# Nanobody replacements against a bacterial plasmid stabilization protein

The target is a bacterial plasmid stabilization protein.

Target sequence: MRLTFHPSVRKDLRGILGYYDERSDSAGDRFYAAFDDARQKIKMAPTQFHLLDDFRRRCDLAKFPYHLVFEIAQDEVFITVLRHNKRHPGLGLRRKRR

Starting nanobody, numbered sequentially along the chain: QVQLVESGGGLVQAGGSLRLSCAASGFDIDDSFAAWYRQAPGKEREWVAAIYNFIDKKKYADSVKGRFTISRDNAKNTVYLQMNSLKPEDTAVYYCYVRLGGEYWGQGTQVTVSA

Structure prediction before any mutation:
Amino acid sequence: MRLTFHPSVRKDLRGILGYYDERSDSAGDRFYAAFDDARQKIKMAPTQFHLLDDFRRRCDLAKFPYHLVFEIAQDEVFITVLRHNKRHPGLGLRRKRR
Amino acid sequence: QVQLVESGGGLVQAGGSLRLSCAASGFDIDDSFAAWYRQAPGKEREWVAAIYNFIDKKKYADSVKGRFTISRDNAKNTVYLQMNSLKPEDTAVYYCYVRLGGEYWGQGTQVTVSA
Repeated sequence: MRLTFHPSVRKDLRGILGYYDERSDSAGDRFYAAFDDARQKIKMAPTQFHLLDDFRRRCDLAKFPYHLVFEIAQDEVFITVLRHNKRHPGLGLRRKRR
Repeated sequence: QVQLVESGGGLVQAGGSLRLSCAASGFDIDDSFAAWYRQAPGKEREWVAAIYNFIDKKKYADSVKGRFTISRDNAKNTVYLQMNSLKPEDTAVYYCYVRLGGEYWGQGTQVTVSA
């Protein structure tokens, strides 16, 4: 299934990597690996993830307190936000397809 | 099959330059994390440089900043390490590392910098 990202997800990721890189080089690398693992899981089986609401789903990153929010339409998975688990649940939900 | 093939190592005098290549096959590096590591005799393997391909962000170990440049060519599915102003302490076996769903290592290429 095709997987696409809202452009702001790249900004979300850069910000979080900046935070972890300040702690250590290995922490940033581990976060990126967890992000990469999560997007591969979504691509392979997007419907296995529980609904947050009528149409949005959540995939947690392993060993980090972050998750991806995405939706499925037609034959496409659209990832809208990468956010901390404790951030407001509305964060990034107004992001629209290009 | 996923493979990484390194090339470009060799013997060079201090102050010289070398360009290492890491050609990937069996997957697309555009979505990957890529890095170069090195291991000198009697030392632990150490990280040198990395590129987060998804966001085109590059990082360098303090010991190589300003001298080494990591880059990629997605059309050739290849990651590069340009090494300038080489010093004898840069002598090591250099390893390419790529992650996308799994971890992949190259065989290593020897870089020797003579005084």

All structures and binding effects described here come from computation rather than experiment.

## CDR2 contacts with the target's helices

The first mutant carries I55T in the nanobody's CDR2, where isoleucine rests against target R10, L13 and R14. Predicted binding is essentially unchanged, so the starting sequence remains the working design. The mutant cannot be placed on the target with confidence, leaving the role of the smaller, more polar threonine unknown.

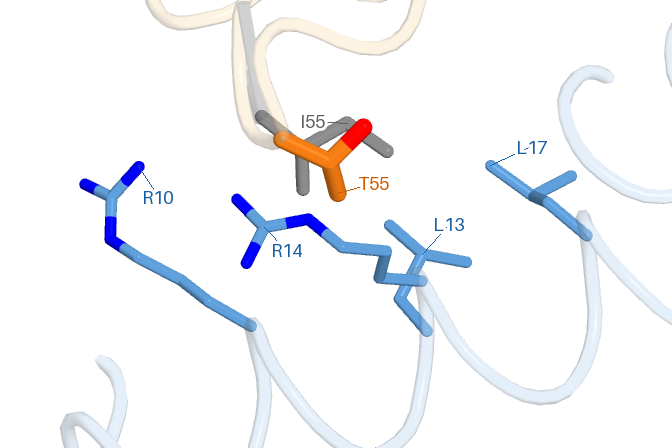
I55T beside target R10, L13, R14 and L17, with the old side chain in gray, the new one in orange and target residues in blue. Dashes in these pictures mark polar contacts in a single prediction; a bond that most other predictions lack is treated as absent in the text.

K59E replaces a CDR2 lysine that forms salt bridges with target D21, D25 and D29, and also packs on D25 and hydrogen-bonds to its backbone. The result is a predicted loss, and the lysine stays. No reliable pose emerges, but a negative charge facing three aspartates would probably be repelled.

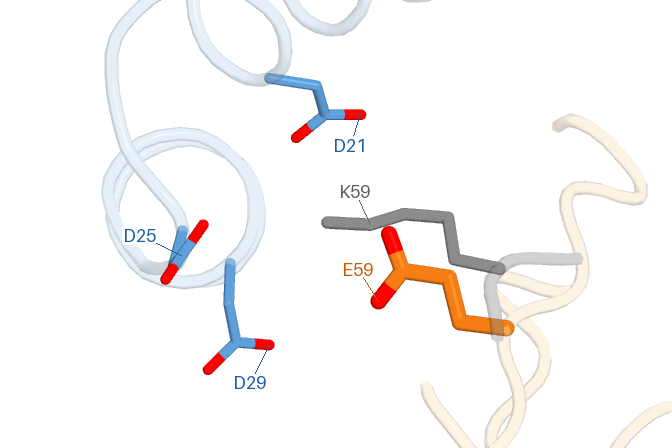
K59E with target D21, D25 and D29.

## The interface edge and the acidic patch

In CDR3, G101A adds a methyl group to a glycine that only grazes target D36. The mutant ranks level with the working design and is set aside. Alanine packs against target Q40, a contact apparently too small to matter.

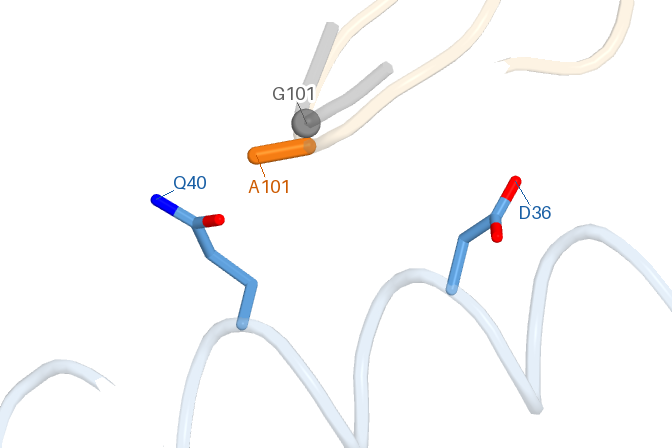
G101A near target D36 and Q40.

S32L enlarges a CDR1 serine that makes faint contact with target Y32. Predicted affinity holds steady, and serine is retained. Leucine gets no better purchase on that tyrosine, so its extra hydrophobic surface seems to go unused.

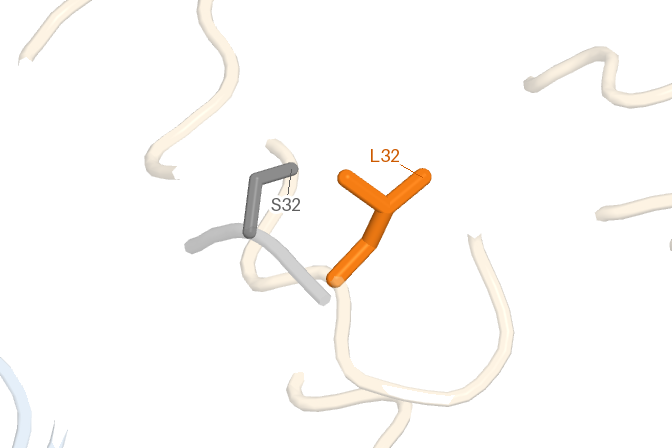
S32L, with no target residue near enough to be drawn.

K59D puts a short acidic side chain in place of the lysine that pairs with target D21, D25 and D29. It is predicted to weaken binding and is dropped. The pose is again uncertain, but the agreement with glutamate suggests that charge matters more here than the length of the acid.

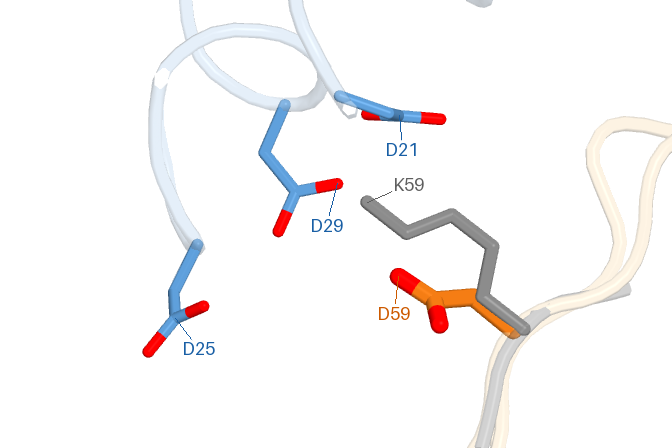
K59D with target D21, D25 and D29.

R99Y exchanges a CDR3 arginine, which packs on target A33, for an aromatic residue. The ranking hardly moves, and the working design keeps arginine. Without a trustworthy pose, there is no telling what tyrosine touches.

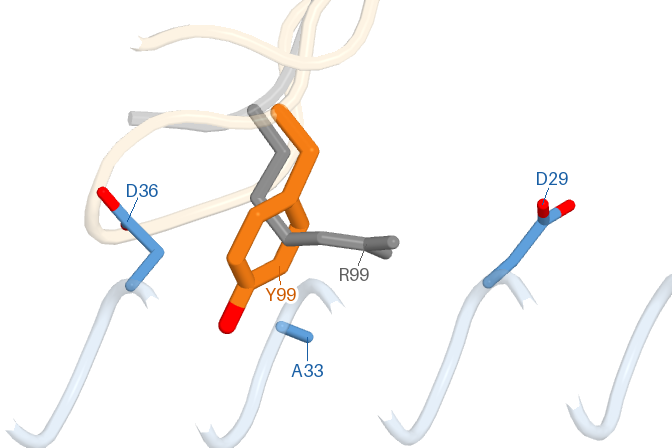
R99Y near target D29, A33 and D36.

G101P places a rigid proline at the glycine that skims target D36. There is no clear predicted gain or loss, so glycine remains. Proline packs on target Q40, while nanobody D30 gains a salt bridge to target R10 and nanobody I55 reaches target L17. Nanobody F33 loses its packing on target D29, and nanobody K59 its hydrogen bond to the target D25 backbone. These shifts may cancel out.

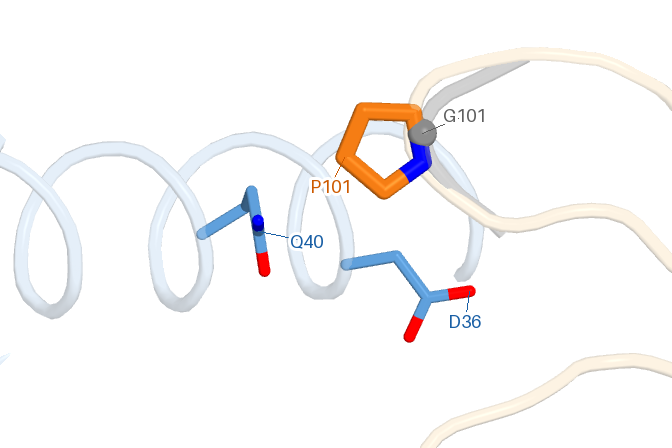
G101P near target D36 and Q40.

## The middle of CDR2

N53M swaps an asparagine that lightly touches target Y32 for a hydrophobic methionine. The mutant ranks higher and becomes the working design. Methionine itself makes little more contact, and the differences lie elsewhere. Nanobody D31 and I55 gain backbone hydrogen bonds with target Y32 and R14, respectively, and nanobody R99 forms a salt bridge to target D29. Meanwhile, nanobody Y52 loses contact with target L17 and D29, and nanobody K59 loses its bridge to target D29. The benefit may come from reseating the loops, though these contacts do not establish a cause.

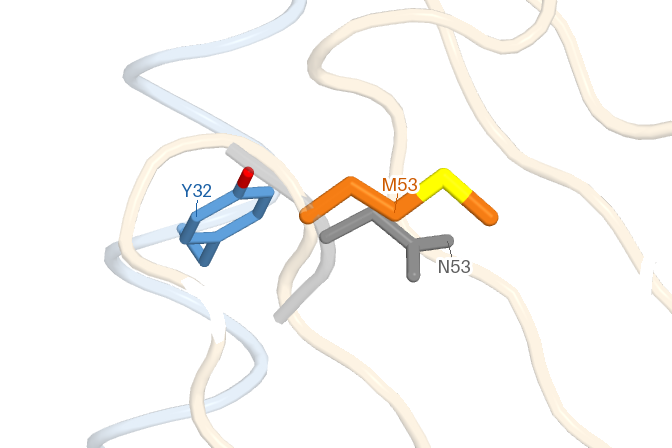
N53M beside target Y32.

G101A is tried on this new background, where the CDR3 glycine brushes target D36 and Q40. Predicted binding stays about the same, and the replacement is left out. Alanine only grazes target Q40, again suggesting that this side chain contributes little.

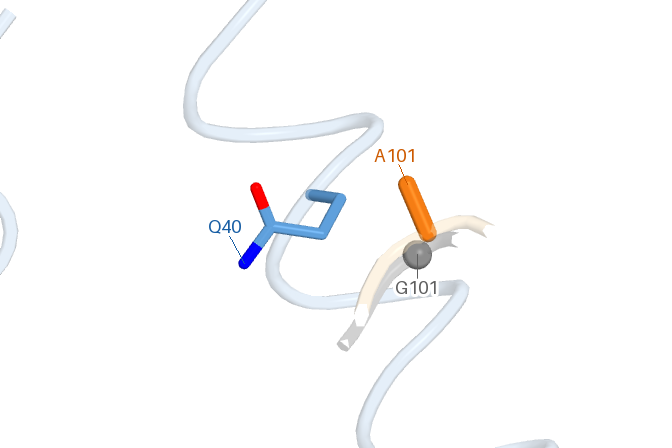
G101A near target Q40.

I55W puts a bulky ring at the isoleucine that packs on target R10, L13 and R14 and now shares a backbone hydrogen bond with R14. Predicted affinity falls, so isoleucine stays. Tryptophan lies against target L17, D21 and Y32 instead. Nanobody Y52 and K59 recover their polar contacts with target D29, but nanobody R99 loses its own, and nanobody F54 leaves target V9. The ring is probably too large for the original site, a problem the smaller threonine would not have.

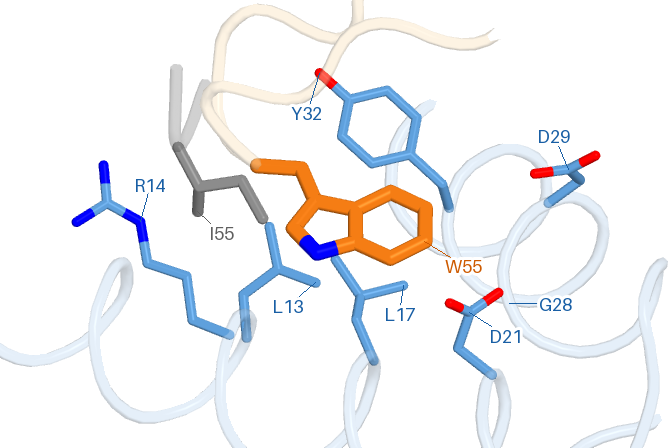
I55W among target L13, R14, L17, D21, D29 and Y32.

F54L trims a phenylalanine that packs on target F5, V9, R10, L13, Y32 and F35, with backbone hydrogen bonds to R10 and Y32. This is predicted to strengthen binding, and L54 joins M53 in the working design. Leucine keeps the packing on target F5, R10, L13 and F35 and the hydrogen bond to R10. Nanobody Y52 regains target L17 and D29, and nanobody K59 bridges to target D29 again, while nanobody R99 loses that partner and nanobody L100 leaves target Q40. Leucine touches less of the target, but may fit this largely hydrophobic pocket more comfortably and let its neighbors settle.

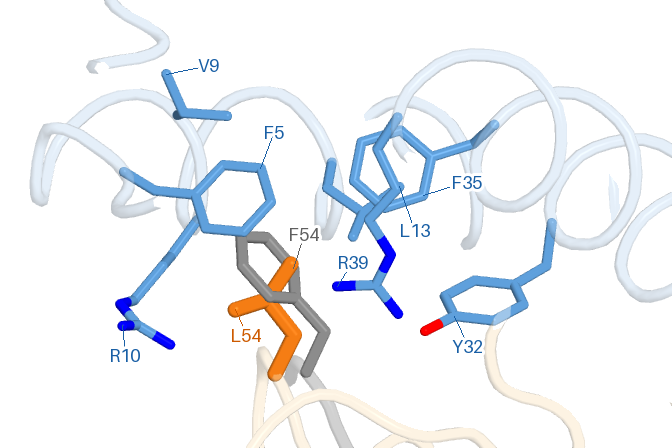
F54L among target F5, V9, R10, L13, Y32, F35 and R39.

Y52F removes the hydroxyl from a tyrosine that packs on target L17 and Y32 and hydrogen-bonds to target D29. Predicted affinity is little affected, and tyrosine is kept. Phenylalanine preserves the packing, and nanobody D31 picks up a salt bridge to target R10. The hydroxyl appears dispensable, although the new bridge could be compensating.

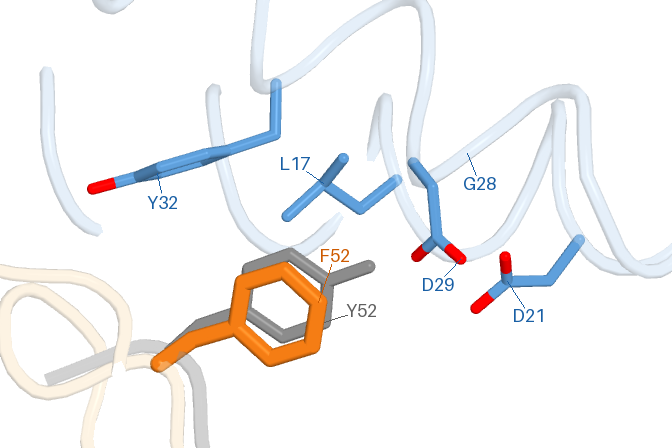
Y52F with target L17, D21, G28, D29 and Y32.

## Charged surfaces and their neighbors

In CDR1, D31Y replaces an aspartate that has backbone hydrogen bonds with target Y32 and R39. The mutant ranks lower and is not carried forward. Tyrosine packs on target F5 and keeps the bond to Y32 but loses the one to R39. Nanobody L100 gains packing on target R39, while nanobody K59 loses its salt bridge to target D21. A small acid probably suits this arginine-flanked spot better than a large neutral ring.

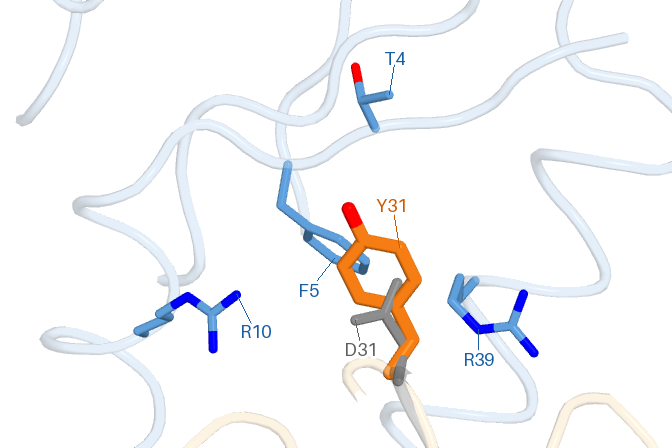
D31Y near target T4, F5, R10 and R39.

K57N shortens and neutralizes a CDR2 lysine that forms a salt bridge with target D21. Predicted binding is weaker, so the working design keeps K57. Asparagine makes no consistent contact with the target, presumably because it lacks both the reach and the charge.

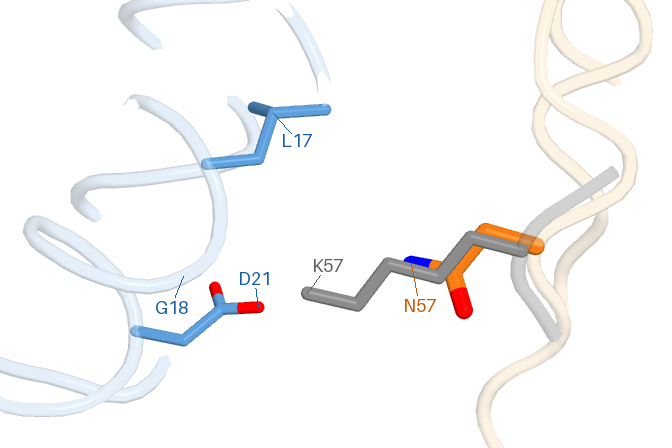
K57N near target L17, G18 and D21.

K59W substitutes tryptophan for the lysine that now packs on target D21 and D25 and forms salt bridges with target D21 and D29. The predicted loss is large, and K59 stays. The pose is unreliable, so a clash can only be guessed at. All three replacements here remove the positive charge, which is their likeliest shared liability.

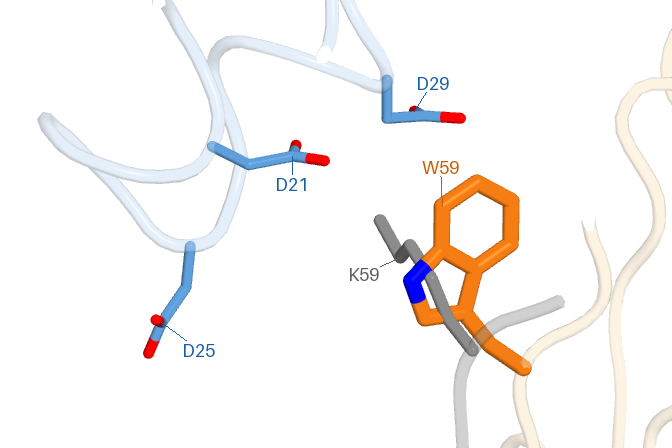
K59W with target D21, D25 and D29.

F33K puts lysine at a CDR1 phenylalanine that packs on target Y32. Predicted affinity rises sharply, and the mutant becomes the working design. Lysine still packs on target Y32 and adds a salt bridge to target D29. Nanobody R99 also comes to rest on target Y32, while nanobody D31 loses its backbone hydrogen bond there. Lysine probably suits this boundary between aromatic and acidic surface because its hydrocarbon stem can lie on the ring while its charged tip meets the aspartate.

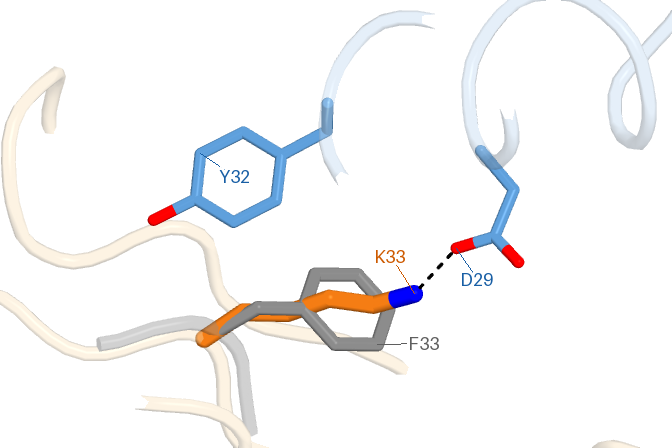
F33K with target D29 and Y32.

G102N adds a polar side chain to a CDR3 glycine in slight contact with target D36. The mutant ranks about the same and is not adopted. Asparagine finds no lasting partner on the target, and nanobody R99 loses its packing on target Y32, evidently at little cost.

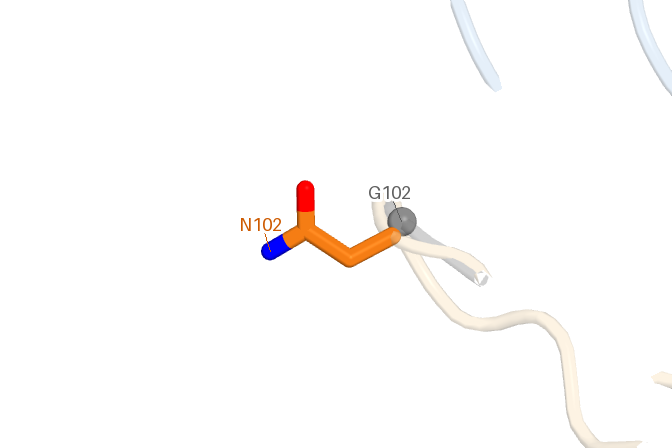
G102N, with no target residue close enough to be drawn.

## What this target wants from a binder

The best design combines N53M, F54L and F33K. It ranks far higher than the starting nanobody, and its interface is predicted with confidence.

Final sequence: QVQLVESGGGLVQAGGSLRLSCAASGFDIDDSKAAWYRQAPGKEREWVAAIYMLIDKKKYADSVKGRFTISRDNAKNTVYLQMNSLKPEDTAVYYCYVRLGGEYWGQGTQVTVSA

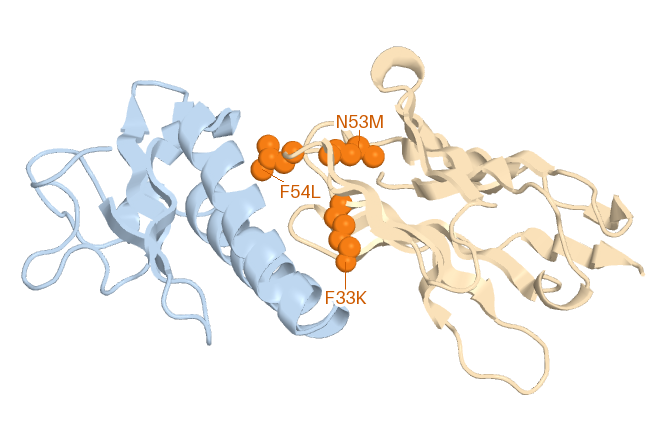
The whole final complex, with the target in pale blue, the nanobody in pale orange and side chains that differ from the start as orange spheres.

The predictions favor positive charge facing the target's acidic patch of D21, D25 and D29. In the final model, nanobody K33 pairs with target D29, K57 with target D21, and K59 with target D21 and D25. Nanobody R99 also bridges to target D36 and D37, though its importance is unproven, since tyrosine made no clear difference in the starting design.

Next to that patch, the predictions favor medium-sized hydrophobic side chains. Nanobody L54 sits against target F5, R10, L13 and F35, and nanobody I55 against target R10, L13 and R14, although threonine at 55 ranks similarly. Either tyrosine or phenylalanine serves at nanobody position 52, against target L17 and Y32. Methionine is preferred to asparagine at 53, probably indirectly, and aspartate to tyrosine at 31, near target R39.

The replacements tried at nanobody positions 32, 101 and 102 offer no predicted benefit. The changes to avoid are removing the positive charge at 57 or 59 and putting bulky aromatic rings at 31, 55 or 59.